The starting design was a 125-residue nanobody (VHH) seated against the strands of its target, a SnoaL-like domain-containing protein from Flavobacteriales. All structures and binding effects described here were computed, and none was measured.

Target sequence: MHFTPLERHIFFSKDGKTAWFDELLNTQMKICRGSGVLIQENKTWKIKHYVLSMTIPNDNVDDVIKIKAPIEDALIEEYKK

Starting nanobody: EVQLVESGGGLVQPGGSLRLSCAASGVDVSNFDAGWFRQAPGKGREFVATHGAQDITDRTNYADSVKGRFTISRDNAGNSVYLQMNSLRAEDTAVYYCLFMNILTGGDVSVYSYWGQGTQVTVSS

This is the structural model for those sequences.
């Protein structure tokens, strides 16, 4: 299953062997931002790295912080141990 | 069968201009990112220019060596991408290849890419 891209910006290294991109995707979680790196091996492009995250509209930031803080504060404390 | 055919290459004097075309068949390239690459004798392929898949904004990027001289453009109705090359120099001599690439993301990441067979550009007096 693949999400529908709304936009994508792709960049290539000078030697044409590495590419990186960012994108906005239409998903069931609404808009997500993806970012990734591709390498070229034998004229074939392969994914090397990909990160996908939900986006937060500016008008909703305070509400989202309230909702996620109990979970993320606890997790942050776990990482300090 | 997917085919990309480059055309418009040739012999031109320094300071001259050429317009390269890359026509695709067997696949609709409107959702593909497009690029031009070049390969000089004895060297690997190097990046020249890109044009993004989406036409909401004219999103292009160029190698430093061609900025201000080359312009990539796209005609989705004609299933094609172009490279206008102005103020040509001897170091622009190369075989020029077009690339179309689509990146499908979601539960996994799939990359579909197609190269053309190349068109020779020779800049010589």
């Amino acid at each position: 299953m693949h999400f529908t891209p709304l936009e994508r910006h792709i960049f290539f290294s000078k030697d044409g062997k590495t590419a990186w991109f960012d994108e906005l995707l239409n998903t069931q979680m609404k808009i997500c931002r993806g970012s990734g790196v591709l390498i070229q091996e034998n004229k074939t492009w392969k994914i090397k790295h990909y990160v996908l995250s939900m986006t937060i509209p500016n008008d909703n930031v305070d509400d989202v912080i309230k909702i996620k803080a109990p979970i993320e504060d606890a997790l942050i404390e776990e990482y300090k141990k | 069968e997917v085919q990309l055919v480059e055309s418009g290459g040739g012999l031109v004097q320094p300071g001259g201009s050429l317009r390269l075309s890359c026509a695709a068949s067997g696949v609709d390239v409107s959702n593909f990112d497009a690029g031009w690459f070049r390969q000089a004798p004895g060297k690997g392929r190097e990046f020249v220019a890109t044009h993004g898949a989406q036409d909401i904004t004219d999103r292009t990027n160029y190698a430093d060596s061609v900025k201000g001289r080359f312009t990539i453009s796209r005609d989705n109705a004609g299933n094609s991408v172009y490279l206008q090359m102005n103020s040509l120099r001897a170091e622009d001599t190369a075989v020029y290849y077009c690339l179309f690439m689509n990146i499908l993301t979601g539960g996994d990441v799939s990359v579909y890419s197609y190269w053309g067979q190349g068109t020779q550009v020779t800049v010589s007096s």

Numbering runs sequentially along each chain and follows no antibody scheme. The binder's CDR3 loop lay across a hydrophobic surface formed by target F12, F21, L38, W45, I47 and Y50, and reached the target's N-terminus. Framework residues F37 and F47 also met target F12. Binder D33 in CDR1 formed a salt bridge with target R8, and binder R59 in CDR2 formed one with target E7.

## Trial 1: G107P

Binder G107, in CDR3, made a backbone hydrogen bond with target M1. Replacing it with proline improved predicted binding, and this design became the running best. The proline ring rested against target M1 and F3, while binder D108 took over the backbone bond to M1 and binder T105 settled against target F21 and E23. Proline probably added nonpolar contact and stiffened the loop in a useful shape.

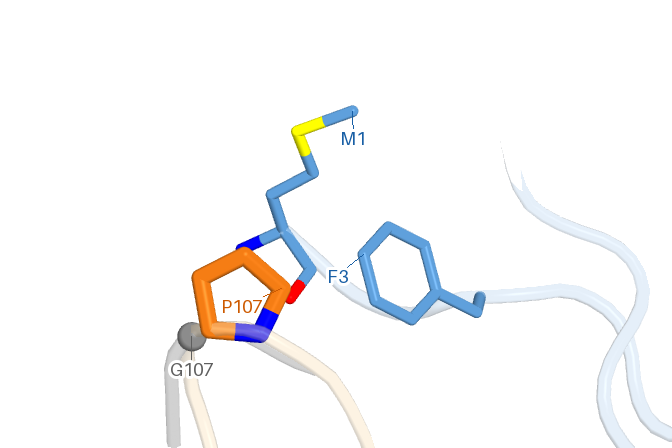
G107P beside target M1 and F3, with the old side chain in gray, the new one in orange and target residues in blue. The close-ups each come from a single predicted structure, whose polar contacts are dashed; the discussion ignores those that don't recur across predictions.

## Trial 2: L99Y

Tyrosine replaced binder L99, a CDR3 residue lying against target F12 and W45. The variant scored far below the running best. Y99 touched F12 but not W45, and binder D108 lost its hydrogen bonds to target M1. A bulky, rigid ring with a polar tip may have fitted poorly beside these aromatics.

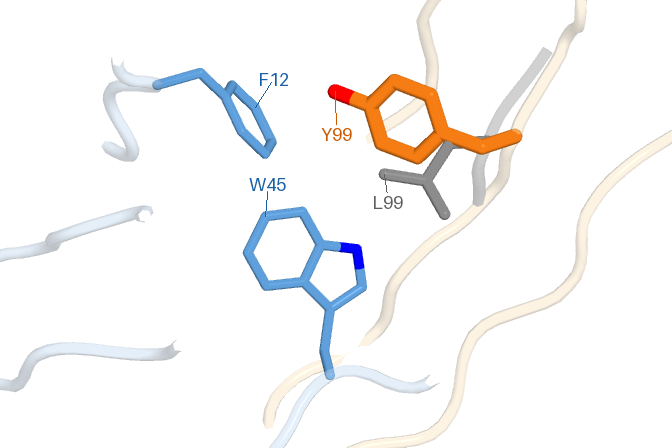
L99Y with target F12 and W45.

## Trial 3: I56L

In CDR2, binder I56 leaned on target E7 and was exchanged for its isomer, leucine. Predicted binding was essentially unchanged, and the edit was not kept. L56 had no lasting contact with the target, suggesting that the contact with E7 contributed little.

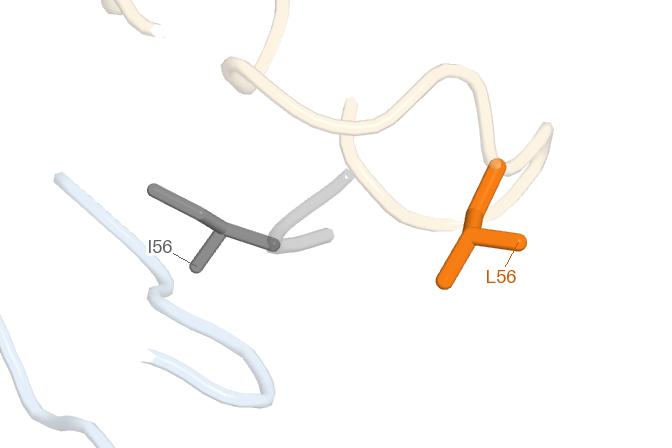
I56L, with the old binder overlaid on the new pose and no target residue near enough to draw.

## Trial 4: T57H

Binder T57, a CDR2 residue with no consistent target contact, became histidine. This scored about level with the running best, which stayed in place. Histidine found no steady partner either, and a new contact between binder Q54 and target P5 brought no evident benefit.

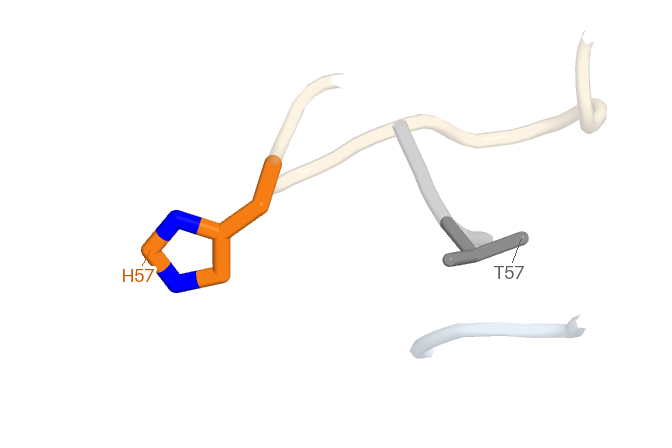
T57H, with the old binder superposed on the new pose and no target residue within drawing range.

## Trial 5: L99A

Alanine shortened binder L99, the side chain touching target F12 and W45. The calculation had no real preference, so leucine stayed. A99 lost both contacts, while gains elsewhere included a salt bridge from binder D33 to target R8, seen in the starting design but absent from the running best. Either leucine's contacts were dispensable or these adjustments made up for them.

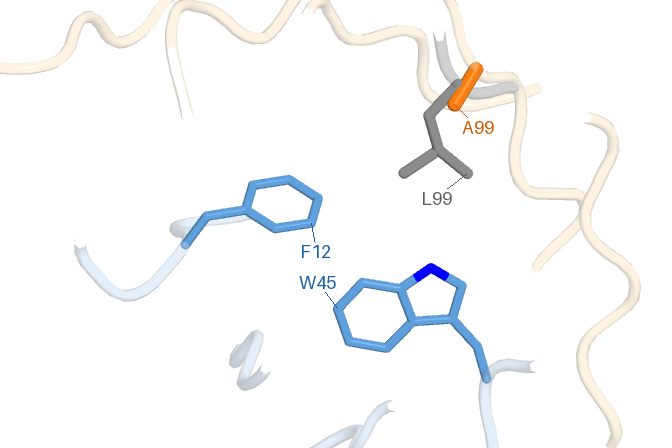
L99A alongside target F12 and W45.

## Trial 6: L99F

Phenylalanine next took the place of binder L99 against target F12 and W45. Predicted binding was reduced. F99 kept both contacts, but among other shifts, binder V111 parted from target I47 and binder S113 from target W45. Taken with the tyrosine and alanine results, this suggested that an aromatic ring here disturbed its neighbours even without a hydroxyl.

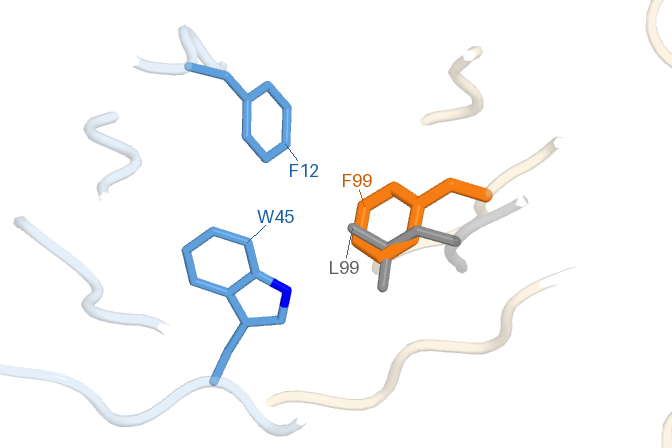
L99F next to target F12 and W45.

## Trial 7: S113F

Binder S113, late in CDR3, sat against target W45 and was enlarged to phenylalanine. Predicted binding stayed about the same, and serine was retained. The ring reached target T44 as well as W45, and binder W115 also met W45, but binder I103 lost its packing against target R8. There was apparently room for a ring, with no net reward.

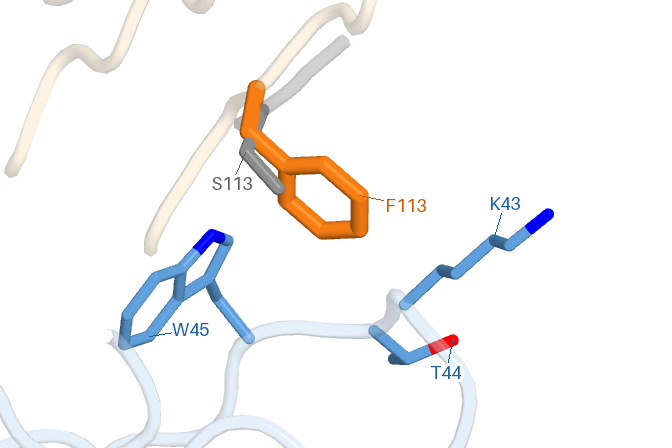
S113F with target K43, T44 and W45.

## Trial 8: L104A

Binder L104, which lay against target H2 from CDR3, was trimmed to alanine. The calculation disfavored the edit. A104 still touched H2, so the pattern of contacts did not explain the result, although the smaller side chain may have buried less surface.

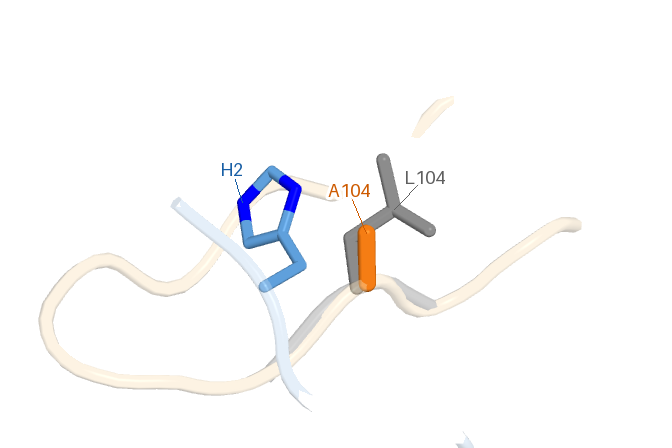
L104A beside target H2.

## Trial 9: I56R

Arginine replaced binder I56, the CDR2 residue touching target E7. The edit was expected neither to help nor to hurt and was set aside. Despite their opposite charges, R56 formed no salt bridge with E7, nor any other stable contact. Its flexible side chain may have remained in solvent.

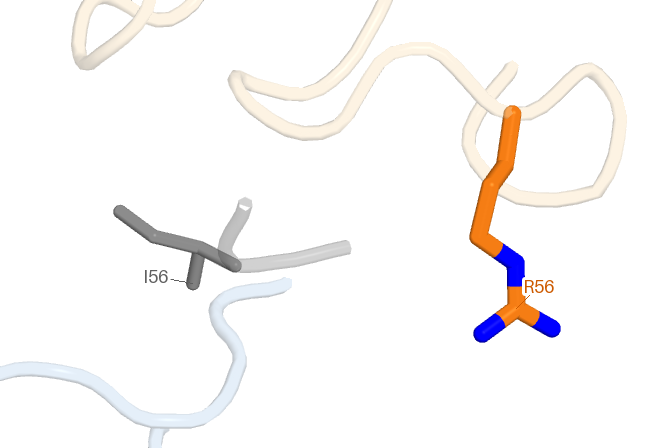
I56R, with the old binder laid over the new pose and no target residue close enough to show.

## Trial 10: L99I

Binder L99, in contact with target F12 and W45, became isoleucine. It scored on a par with the running best and was not adopted. I99 kept only the W45 contact, and the salt bridge from binder D33 to target R8 reappeared. The position seemed to accept small or aliphatic side chains more readily than aromatic ones.

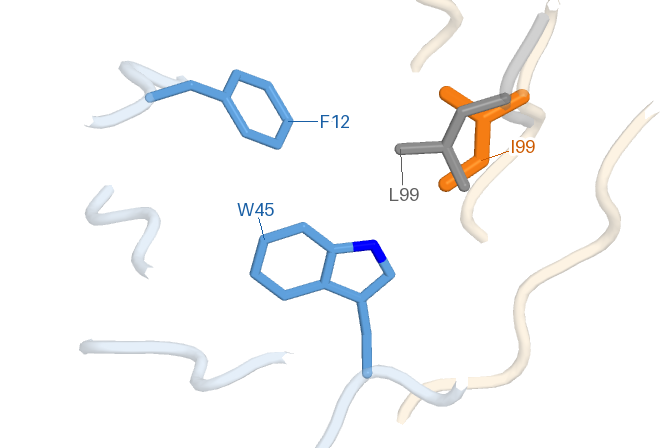
L99I shown with target F12 and W45.

## Trial 11: T105D

Aspartate replaced binder T105 in CDR3. The threonine had nestled against target F21, E23 and Y50, hydrogen bonding to E23 and pairing its backbone with that of target F3. This edit was expected to hurt binding. D105 kept the backbone pairing and gained a salt bridge with target R8 and a hydrogen bond to Y50, but it placed a negative charge near E23. Repulsion and the loss of threonine's fit probably outweighed the new bonds.

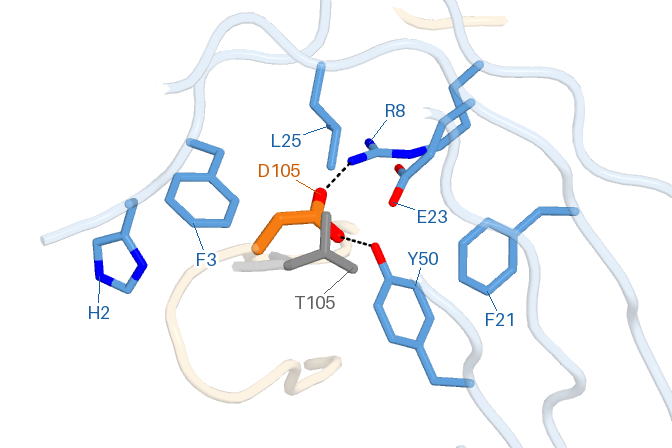
T105D among target H2, F3, R8, F21, E23, L25 and Y50.

## Trial 12: S110Q

Binder S110 in CDR3 only grazed target H2 and I47. Changing it to glutamine left predicted binding much as it was, and the running best stood. Q110 merely brushed H2, as might be expected at the edge of an interface.

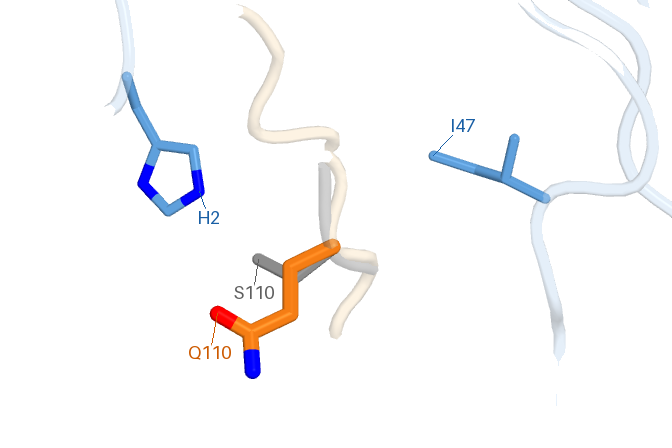
S110Q with target H2 and I47.

## Trial 13: I103Q

Glutamine replaced binder I103, a CDR3 residue that pressed against target R8, F21 and L38 and hydrogen bonded to R8 through its backbone. Predicted binding was sharply reduced. The binder could not be placed reliably, so no new contacts could be described. A polar amide was probably a poor substitute for isoleucine on this largely hydrophobic patch.

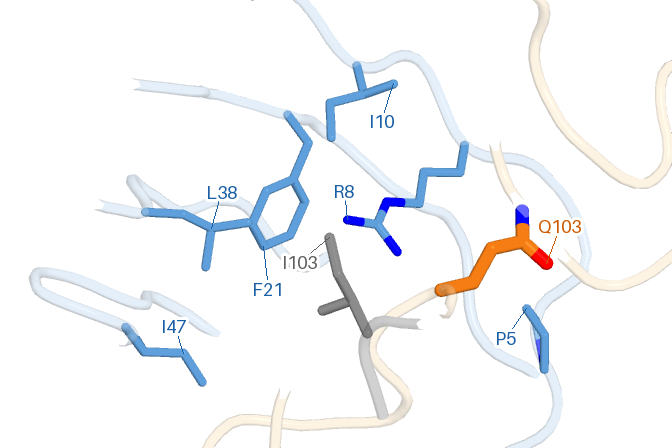
I103Q with target P5, R8, I10, F21, L38 and I47.

## Trial 14: I103D

The same binder I103, seated on target R8, F21 and L38, was changed to aspartate. The calculation strongly disfavored it, and again no trustworthy bound arrangement emerged. Any attraction to R8 presumably could not repay the cost of burying a charge beside F21 and L38. Both replacements pointed to a need for nonpolar packing here.

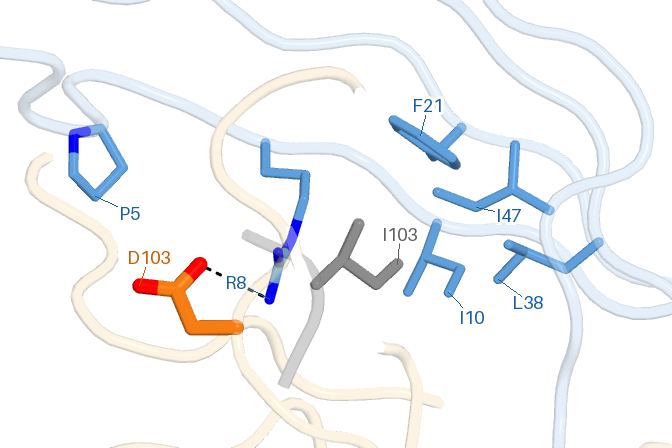
I103D with target P5, R8, I10, F21, L38 and I47.

## Trial 15: D33L

Leucine replaced binder D33 in CDR1, which in the running best touched target I10 without its original salt bridge to target R8. The variant scored above the running best and succeeded it, carrying both G107P and D33L. L33 contacted target I10 and F12, and binder T57 gained backbone hydrogen bonds with target L6 and R8, although binder L99 lost contact with F12 and binder V111 with target L38. A nonpolar side chain likely suited I10 and F12 better than a carboxylate did.

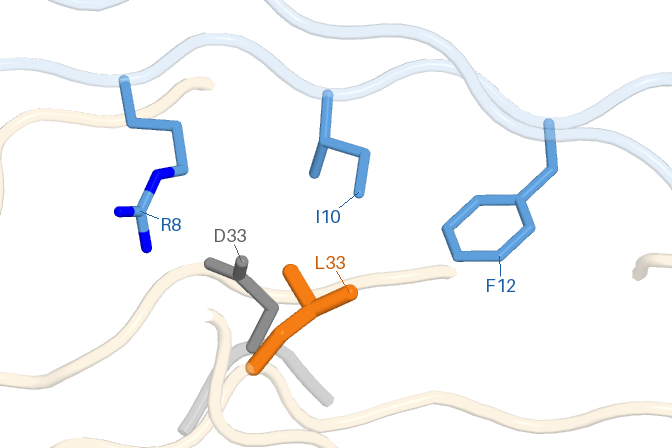
D33L beside target R8, I10 and F12.

## Trial 16: S113N

In the new running best, binder S113 still rested on target W45. With asparagine in its place, predicted binding was about unchanged, and the edit was not carried forward. N113 kept the contact and added a hydrogen bond to the W45 backbone. That bond may simply have replaced one to water, giving little net gain.

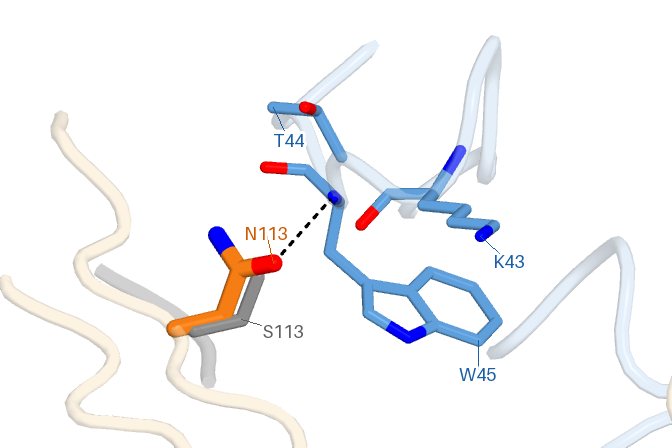
S113N near target K43, T44 and W45.

## Trial 17: I56L

Binder I56 now touched target P5, E7 and R8, and was again changed to leucine. The two designs scored about alike, so isoleucine remained. L56 reached only P5, and binder T57 lost its backbone bonds to target L6 and R8, while binder R59 gained a hydrogen bond to target H9. This suggested that the T57 bonds were not the main source of the benefit from D33L.

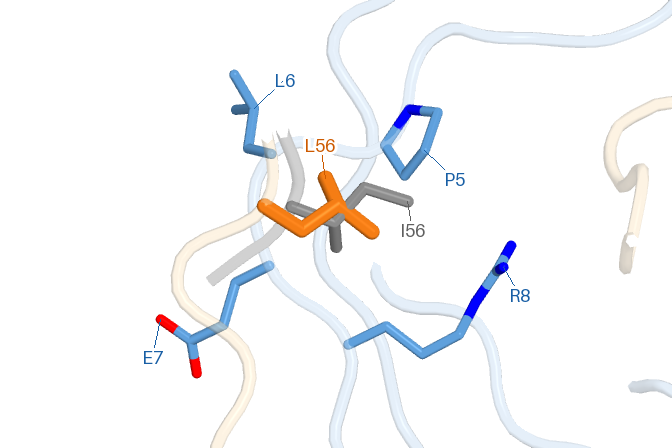
I56L with target P5, L6, E7 and R8.

## Trial 18: Y112L

Binder Y112 in CDR3 had no persistent contact with the target and was replaced by leucine. The calculation was indifferent, and tyrosine was kept. L112 also stayed clear of the target, and a new contact between binder V111 and target K46 seemed to matter little.

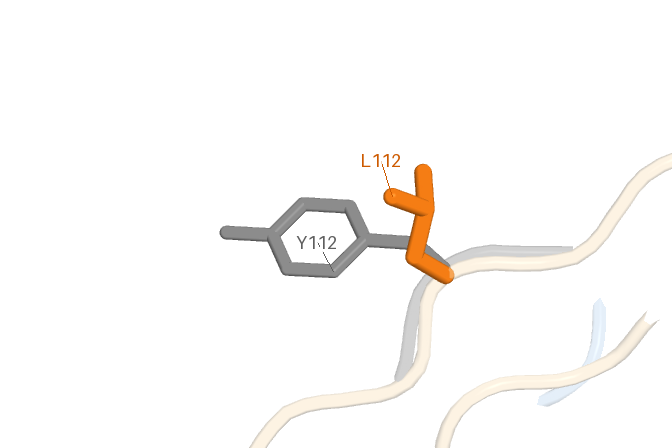
Y112L, with no target residue near enough to be drawn.

## Trial 19: S113I

Isoleucine replaced binder S113 against target W45. The design scored far below the running best. I113 still touched W45, but binder L99 lost that residue and binder M101 lost target L38, while new contacts appeared further along CDR3. Size alone was an unlikely cause, since phenylalanine had been tolerated in the earlier background. Unlike serine, asparagine and phenylalanine, isoleucine branches right beside the backbone, which may have shifted the loop.

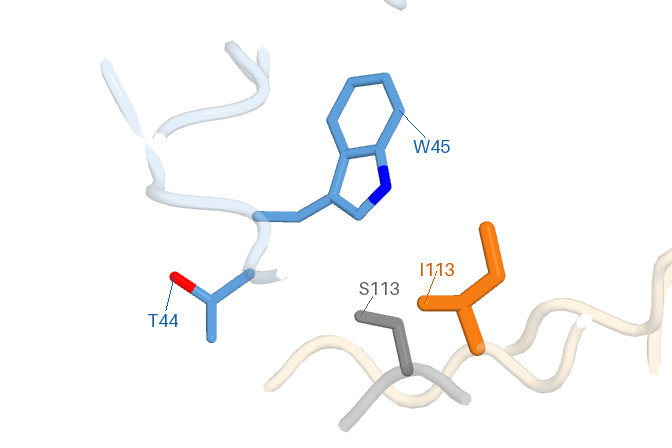
S113I beside target T44 and W45.

## The overall best

The best design combined G107P and D33L. It scored far above the starting nanobody, and its interface was predicted with moderate confidence.

Final nanobody: EVQLVESGGGLVQPGGSLRLSCAASGVDVSNFLAGWFRQAPGKGREFVATHGAQDITDRTNYADSVKGRFTISRDNAGNSVYLQMNSLRAEDTAVYYCLFMNILTGPDVSVYSYWGQGTQVTVSS

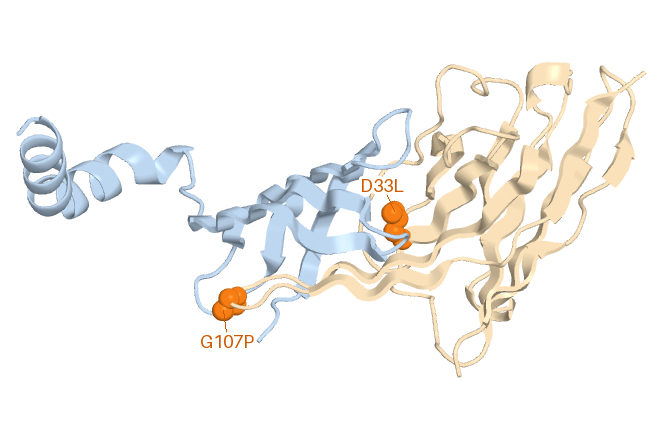
The whole final complex, with the target in pale blue, the binder in pale orange and the side chains introduced by D33L and G107P as orange spheres.

For this target, the predictions favored nonpolar side chains fitted to the hydrophobic face of its strands. Binder I103, on target R8, F21 and L38, tolerated neither polar replacement, and leucine at binder position 33 was preferred to aspartate beside target I10 and F12. Binder F37, F47, M101, V109 and V111 covered more of this face, though they were never edited. Near the target's N-terminus, the calculation preferred proline to glycine at binder position 107, leucine to alanine at 104, and neutral, hydrogen-bonding threonine to aspartate at 105.

The edits tried at binder positions 56, 57, 110 and 112 made little predicted difference, and an extra hydrogen bond or salt bridge was no guarantee of a gain. The predictions favored keeping binder position 99 small or aliphatic and avoiding aromatic rings there. They also argued against a polar or charged side chain at 103, a negative charge at 105 next to target E23, and isoleucine at 113.